# Side-chain edits in a minibinder against a DUF433 protein

Target, a bacterial DUF433 domain-containing protein: MQLEDYFNVLAPNDIRLKGSRIGIETILYDYIYRDRTPEEIAKIYTSLTLEQVYATILYYLHNQESISQYIADWLEWGHQQRQAQARNPHPAAARLQKLREQQKAEKKGYEPQVSHG

Starting design, a 92-residue minibinder: GKKLSKEDYLLNAIAKVAKEAGEDFDWDALEGVIYAVFDPEKAKAYFADEELKERIIKLAKILKKVLIQAKKEEDDEKLAILIKNLEEIINQ

The predicted pose of the binder on its target:
Amino acid sequence: MQLEDYFNVLAPNDIRLKGSRIGIETILYDYIYRDRTPEEIAKIYTSLTLEQVYATILYYLHNQESISQYIADWLEWGHQQRQAQARNPHPAAARLQKLREQQKAEKKGYEPQVSHG
Amino acid sequence: GKKLSKEDYLLNAIAKVAKEAGEDFDWDALEGVIYAVFDPEKAKAYFADEELKERIIKLAKILKKVLIQAKKEEDDEKLAILIKNLEEIINQ
Repeated sequence: MQLEDYFNVLAPNDIRLKGSRIGIETILYDYIYRDRTPEEIAKIYTSLTLEQVYATILYYLHNQESISQYIADWLEWGHQQRQAQARNPHPAAARLQKLREQQKAEKKGYEPQVSHG
Repeated sequence: GKKLSKEDYLLNAIAKVAKEAGEDFDWDALEGVIYAVFDPEKAKAYFADEELKERIIKLAKILKKVLIQAKKEEDDEKLAILIKNLEEIINQ
């Protein structure tokens, strides 16, 4: 069994564990930046086996430069997409903004001075 | 009550939680919940921030409890669907 056999590569920026919707970035973020053990990660993500978690870590250790870039690109993509979605929100999210503004006005105890869109 | 849309049921639950939490209410996490329920492809952007993802899951748990209570008061399949949507967020 080759190490790559653990993964389902949907795109260059989307590598997941076979049999799971969990991407390697989720596991590796916990391992690298949160100091979680493989055993803790497997307890958190119950759709994963401990073997799959260790395989992901080994894959990272064998390919550190490219996988570190994959994680950085994933974080930057998320930031950019959230900014784009704020400029053109889903209708339900737009209703959310209205509710947030109502709560803000009630908390500050002043009348709104700008028109709402 | 009257039977509502899926969106209206969720927003009513949100309004209850936001009123009780006041300034502590996590509006950024809520945006993630909204996308995860109504546009899962765009929700990926919110899950690309692991700190935000944990806050989204926390909020989804709170909203699920409110929706379970609402379902006891009005047995509407749309509430069952919402509860399942929130379970998928929690257990991803």

The site is largely helical. Binder helices 1 and 2 lie along the target from His90 to Lys107, where nonpolar Ala92, Ala93, Leu96 and Leu99 sit among basic residues. Binder helix 3 meets target Trp74, Trp77, Gln81, Arg82 and Gln85, while helix 4 reaches target Tyr29, Arg34 and Arg36. All structures and binding effects described here are computed predictions, not experimental measurements. Each variant is made from, and compared with, the best design so far, called the incumbent.

## Glu31→Thr

Glu31, in binder helix 2, only grazes target Leu96. Glu31→Thr is predicted to strengthen binding, and the variant becomes the incumbent. The threonine makes no lasting target contact, although binder Tyr46 gains a hydrogen bond to target Gln85. Removing a charge beside a nonpolar patch may help, but the contacts give no clear explanation.

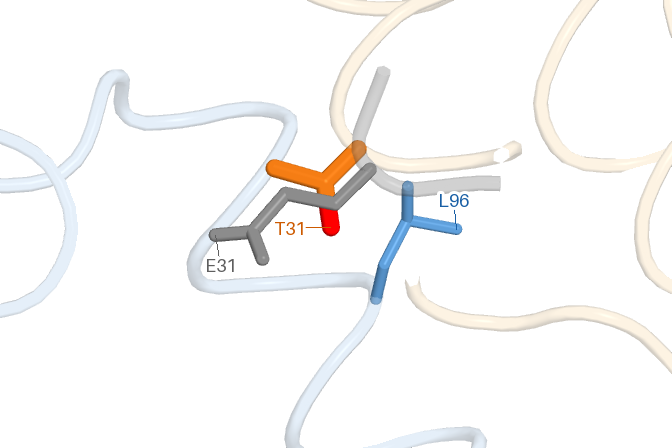
Binder Glu31→Thr near target Leu96, with the old side chain gray, the new one orange and the target residue blue. In every panel, a dashed line is a polar contact in that particular model; a bond that most other predictions lack is treated as absent in the text.

## Leu30→Ala

Binder Leu30, also in helix 2, rests against target Leu96. With Leu30→Ala, modelled binding improves, and the edit is kept. Alanine still reaches Leu96. Binder Trp27 gains contact with that leucine as binder Ile34 loses it, and binder Tyr35 meets target Ala93. A smaller side chain probably lets the neighbouring aromatic rings settle closer.

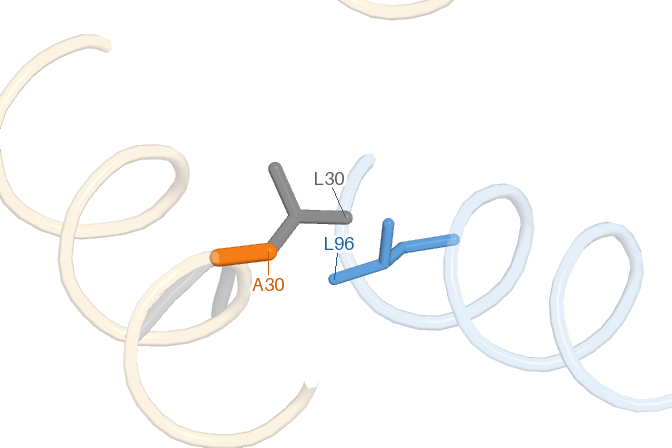
Binder Leu30→Ala beside target Leu96.

## Ala45→Pro and Glu50→Pro

Ala45, in binder helix 3, touches target Trp77 and Gln81 and makes a backbone hydrogen bond to Arg82. Glu50, in binder helix 4, touches target Tyr29 and Trp74 and makes a backbone hydrogen bond to Arg34. For the double proline variant, predicted affinity rises, and both edits are carried forward. These contacts persist, Pro45 adds target Gly78, and binder Glu51 gains a hydrogen bond to target Tyr29. Proline restricts the backbone and offers a nonpolar ring, which may suit these aromatic surroundings, but neither edit can be credited alone.

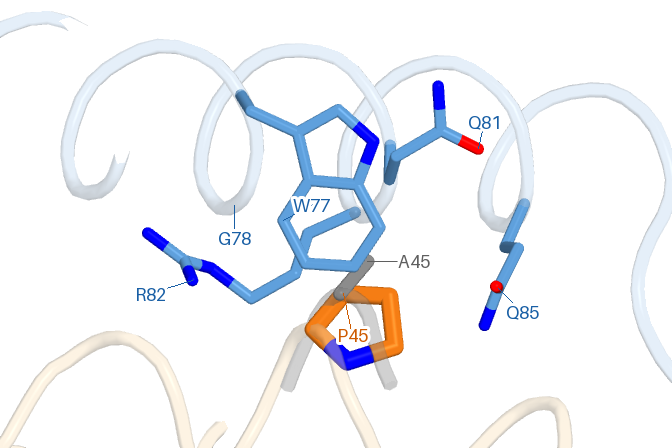
Binder Ala45→Pro with target Trp77, Gly78, Gln81, Arg82 and Gln85.

## Glu54→Ala

Glu54, in binder helix 4, forms salt bridges with target Arg34 and Arg36. The computed result for Glu54→Ala is a loss of binding, so the incumbent stands. Alanine merely brushes Arg34, and the missing charge pairs are the likely cost.

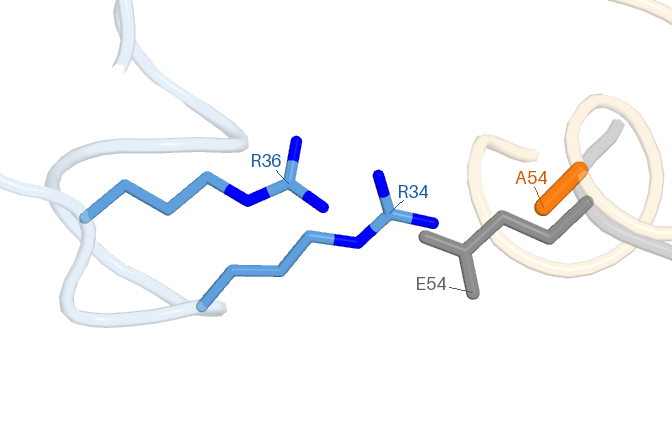
Binder Glu54→Ala with target Arg34 and Arg36.

## Leu11→Val and Asp39→Ser

Leu11, in binder helix 1, contacts target Arg95 and Leu96, while binder loop residue Asp39 contacts target His90. With valine and serine in their places, predicted binding stays about the same, and neither edit is kept. Val11 retains only Arg95, and Ser39 scarcely reaches His90, suggesting that the lost contacts contribute little.

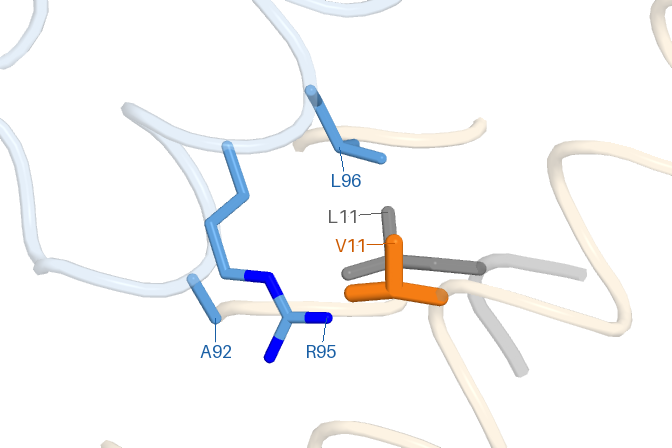
Binder Leu11→Val with target Ala92, Arg95 and Leu96.

## Ala48→Phe and Glu51→Asp

Ala48, in binder helix 3, sits against target Trp74 and Trp77. Glu51, in binder helix 4, hydrogen-bonds to target Tyr29 and forms a salt bridge with Arg34. Together, Ala48→Phe and Glu51→Asp weaken modelled binding and are set aside. Both new residues keep those partners, but binder Pro45 loses target Gly78. Crowding by the ring or the shorter reach of aspartate could be responsible.

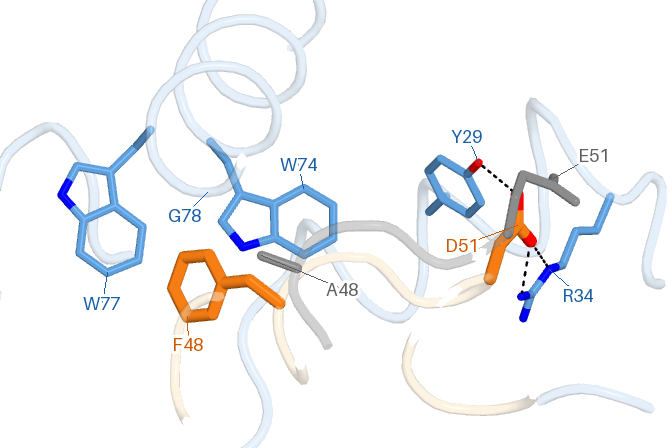
Binder Ala48→Phe and Glu51→Asp with target Tyr29, Arg34, Trp74, Trp77 and Gly78.

## Leu52→Lys

Leu52, in binder helix 4, lies against target Arg82. With Leu52→Lys, predicted binding worsens sharply, and leucine stays. Lysine still touches Arg82 but brings a like charge close to it. Binder Asp49 loses its salt bridge to that arginine, and binder Pro50 its backbone hydrogen bond to target Arg34, so repulsion plausibly unsettles the whole region.

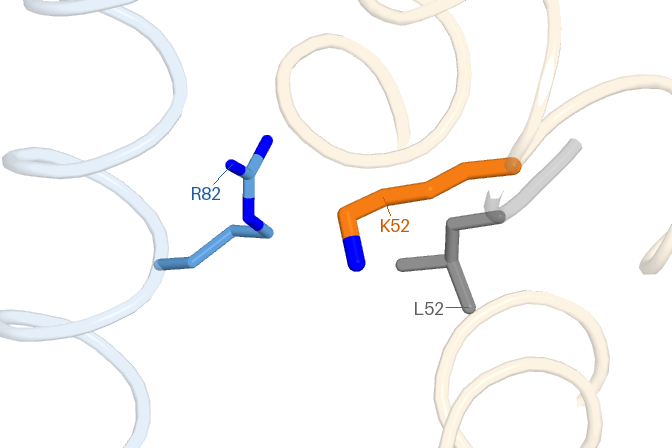
Binder Leu52→Lys beside target Arg82.

## Phe38→Arg

Phe38, in binder helix 2, covers target His90 and Ala92. The prediction for Phe38→Arg is a large loss of binding, and the edit is dropped. The variant cannot be placed reliably on the target, so its contacts are unknown. A flexible, charged side chain is presumably a poor substitute for a flat, nonpolar ring here.

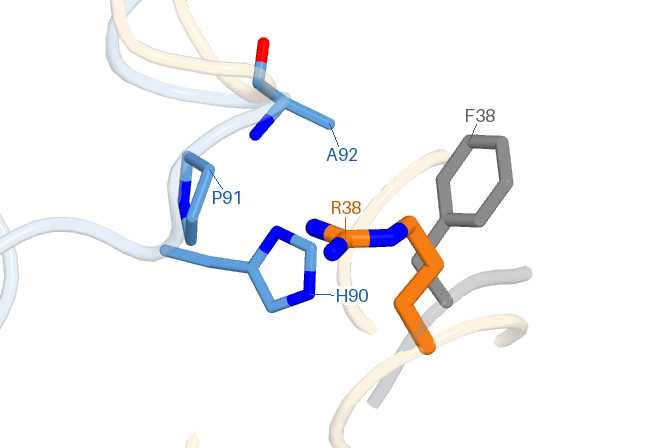
Binder Phe38→Arg, laid onto the incumbent's pose, with target His90, Pro91 and Ala92.

## Ala18→Leu

Ala18, in binder helix 1, makes a backbone hydrogen bond to target Gln103. With Ala18→Leu, expected binding stays roughly where it was, and the incumbent remains. Leucine trades that bond for contact with target Leu99, while binder Ile14 and Ala15 lose target Leu96 and Leu99, respectively. Gains and losses appear to cancel.

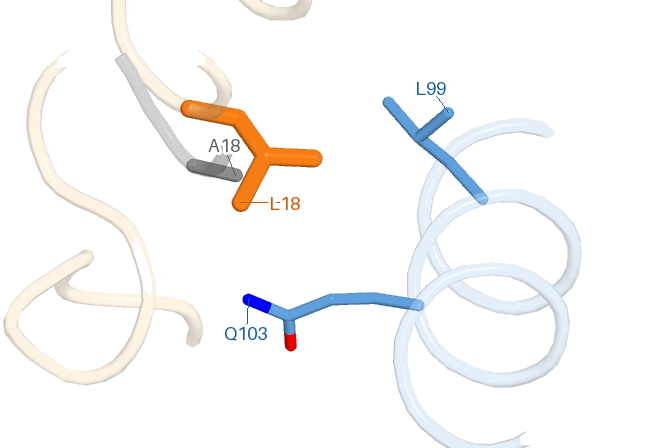
Binder Ala18→Leu with target Leu99 and Gln103.

## Lys42→Ala and Glu51→Arg

Lys42, in binder helix 3, meets target Gln85 through packing and a backbone hydrogen bond, and binder Glu51 engages target Tyr29 and Arg34. Lys42→Ala with Glu51→Arg greatly weakens predicted binding, and neither is adopted. Ala42 keeps only the backbone bond. Arg51 still bonds to Tyr29, but the Arg34 salt bridge disappears, as does that between binder Asp49 and target Arg82. Charge reversal beside an arginine is a plausible cause, though the edits are not separated.

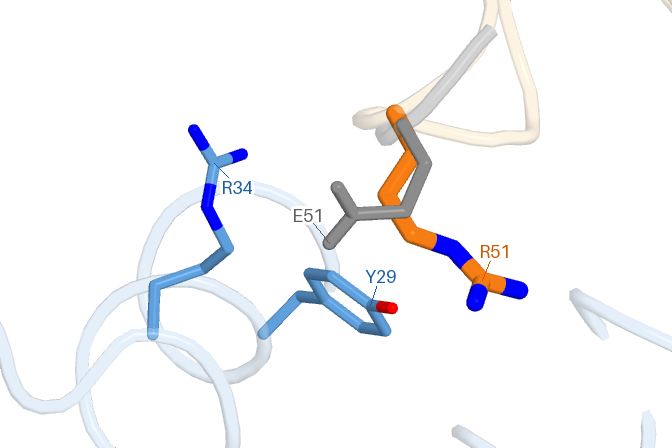
Binder Glu51→Arg with target Tyr29 and Arg34.

## Tyr46→Phe

Tyr46, in binder helix 3, leans on target Arg82. With Tyr46→Phe, modelled binding holds about steady, and the incumbent is retained. Phenylalanine makes the same contact, which suggests that the hydroxyl is dispensable.

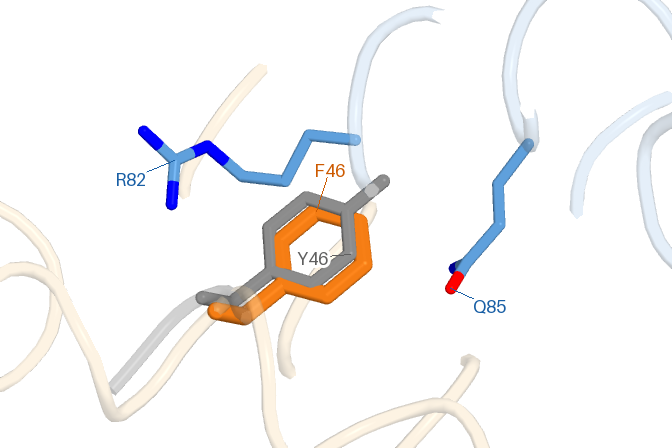
Binder Tyr46→Phe with target Arg82 and Gln85.

## Lys42→Gln and Ala48→Thr

Binder Lys42 contacts target Gln85, and binder Ala48 contacts target Trp74 and Trp77. For the variant carrying glutamine and threonine, predicted affinity falls, and both are discarded. Gln42 adds a hydrogen bond to Gln85, and Thr48 still meets the tryptophans. However, binder Phe38 loses target His90, and binder Asp49 loses its salt bridge to target Arg82. Branched threonine may fit this helical position less well than alanine, but either edit could be at fault.

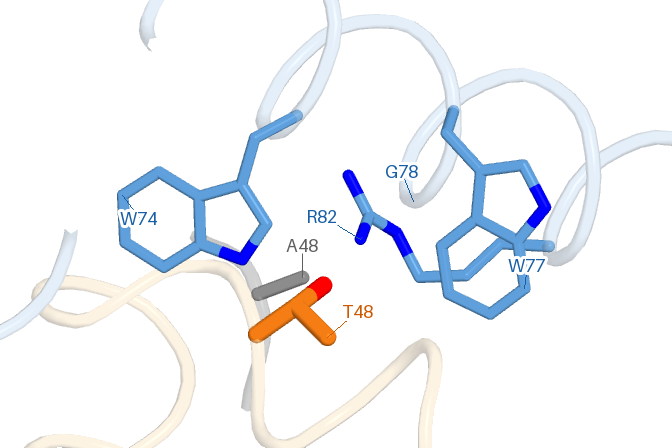
Binder Ala48→Thr with target Trp74, Trp77, Gly78 and Arg82.

## Pro50→Gln

Pro50 begins binder helix 4, against target Tyr29 and Trp74, with a backbone hydrogen bond to Arg34. The computed result for Pro50→Gln is a loss of binding, so proline stays. Glutamine keeps Tyr29 and hydrogen-bonds to target Tyr45, but gives up Trp74 and the bond to Arg34. The compact ring seems to suit this site better than a flexible polar chain.

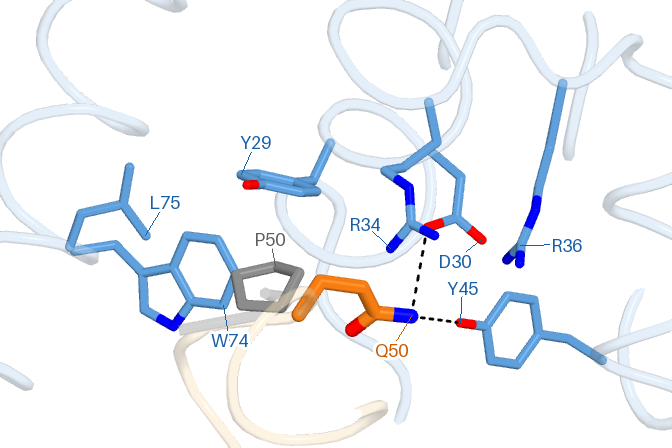
Binder Pro50→Gln amid target residues including Tyr29, Arg34, Tyr45 and Trp74.

## Pro45→Ser and Ala48→Asp

Binder Pro45 contacts target Trp77, Gly78, Gln81 and Arg82, close to where binder Ala48 meets target Trp74 and Trp77. With serine and aspartate substituted, predicted binding goes down steeply, and the incumbent stands. Ser45 keeps the backbone bond to Arg82 and bonds to target Gln85, but loses the proline's packing. Asp48 hardly reaches the tryptophans, and binder Glu51 loses its salt bridge to target Arg34. Together, the polar replacements probably match this aromatic surface poorly.

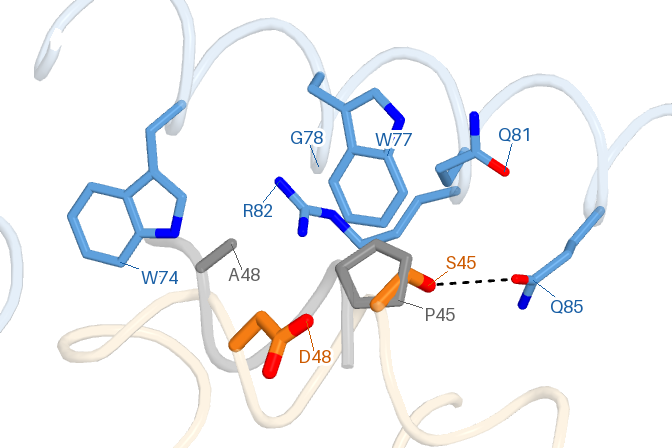
Binder Pro45→Ser and Ala48→Asp with target Trp74, Trp77, Gly78, Gln81, Arg82 and Gln85.

## Ala30→Phe

Ala30, in binder helix 2, touches target Leu96. Ala30→Phe is predicted to weaken binding and is not kept. The ring also touches Leu96, but binder Ile14 no longer does. Since alanine outranks both leucine and phenylalanine, the position appears to have little room.

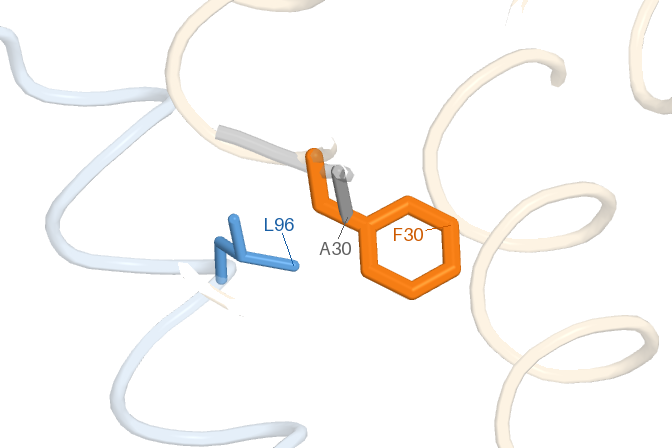
Binder Ala30→Phe beside target Leu96.

## Glu23→Val

Glu23, in the loop between binder helices 1 and 2, makes only glancing contact with target Lys107. With Glu23→Val, modelled binding worsens greatly, and glutamate stays. Valine has no persistent target contact, and the binder adopts a different pose. Loop shape or long-range attraction may matter, but the local contacts do not explain so large an effect.

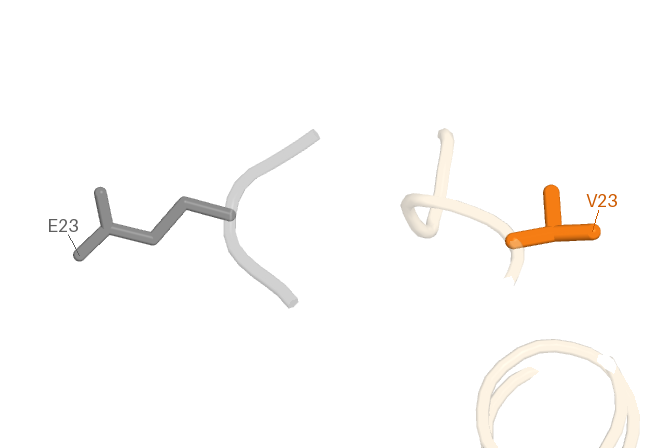
Binder Glu23→Val, with the incumbent laid onto the new pose and no target residue near enough to draw.

## Glu51→Gln

Binder Glu51 hydrogen-bonds to target Tyr29 and pairs with target Arg34, and glutamine preserves its size without its charge. For Glu51→Gln, predicted affinity falls, leaving the incumbent in place. Gln51 holds neither partner, and binder Glu54 loses its salt bridge to target Arg36. The carboxylate probably helps anchor helix 4.

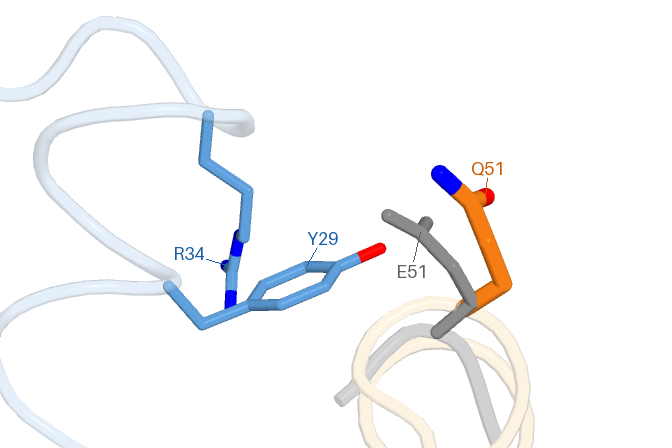
Binder Glu51→Gln with target Tyr29 and Arg34.

## Glu51→Phe

Here an aromatic ring replaces the same binder glutamate beside target Tyr29 and Arg34. The prediction for Glu51→Phe is a loss of binding, and the edit is dropped. Phe51 finds no stable partner. The salt bridge from binder Asp49 to target Arg82 and the backbone bond from binder Pro50 to target Arg34 also vanish. Nonpolar bulk apparently cannot replace the acid's interactions.

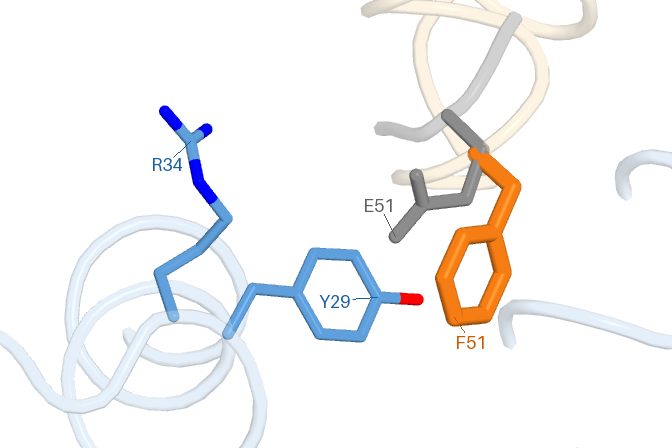
Binder Glu51→Phe with target Tyr29 and Arg34.

## Trp27→Glu and Pro45→Trp

Trp27, in binder helix 2, spans target Leu96, Leu99 and Arg100, while binder Pro45 nestles against target Trp77, Gly78 and Gln81. With Trp27→Glu and Pro45→Trp, expected binding goes down markedly, and neither is kept. Glu27 forms salt bridges with target Arg100 and Lys104 but abandons the leucines. Trp45 loses Gly78, and binder Ala48 loses Trp77. The new charge pairs seem unable to offset the lost packing, although each edit's share is unknown.

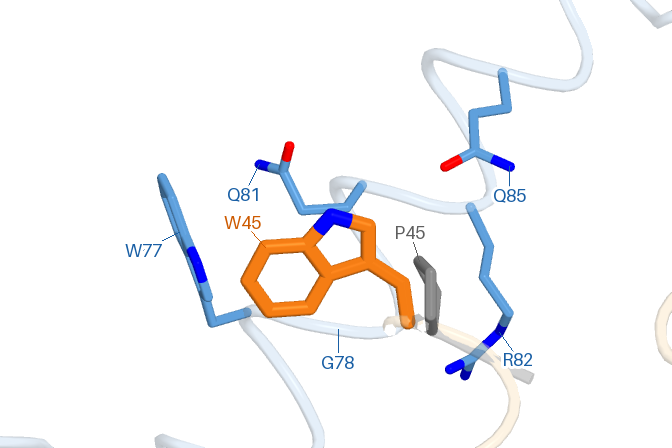
Binder Pro45→Trp with target Trp77, Gly78, Gln81, Arg82 and Gln85.

## Leu30→Ala, Glu31→Thr, Ala45→Pro and Glu50→Pro combined

The best design overall carries these four edits. It is predicted to bind far better than the starting design, and its interface is modelled with confidence.

Final design: GKKLSKEDYLLNAIAKVAKEAGEDFDWDAATGVIYAVFDPEKAKPYFADPELKERIIKLAKILKKVLIQAKKEEDDEKLAILIKNLEEIINQ

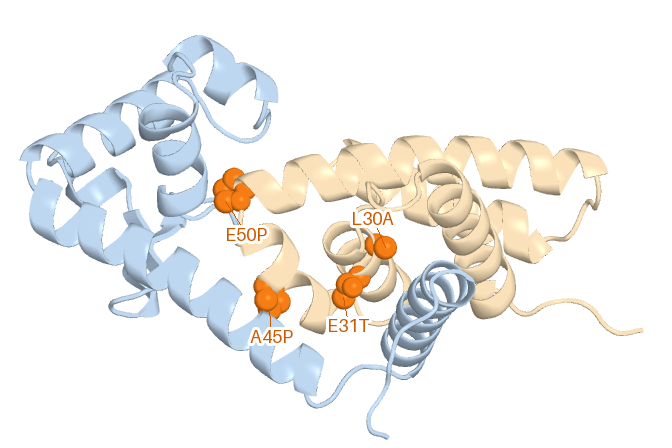
The final complex, with the target pale blue, the binder pale orange and the side chains that differ from the start as orange spheres.

## What the target wants from a binder

Along target His90 to Arg100, the predictions favor nonpolar side chains of matched size: binder Phe38, a small alanine at position 30 and probably Trp27, which is changed only in a pair. Threonine is preferred to glutamate at binder position 31. Against target Tyr29, Trp74 and Trp77, they favor the compact binder residues Pro45, Ala48 and Pro50, although only Pro50 is tested alone.

Around the target's arginines, the predictions favor binder Glu51 and Glu54 facing target Arg34 and Arg36, and uncharged binder Leu52 beside target Arg82. Binder Glu23 is also worth keeping, for reasons that remain unclear, while binder positions 11, 18, 39 and 46 tolerate the replacements tried. The changes to avoid are positive charge near those arginines or at binder position 38, removal of the acids at 51 and 54, bulk at 30, and the exchange of close nonpolar packing for new polar contacts.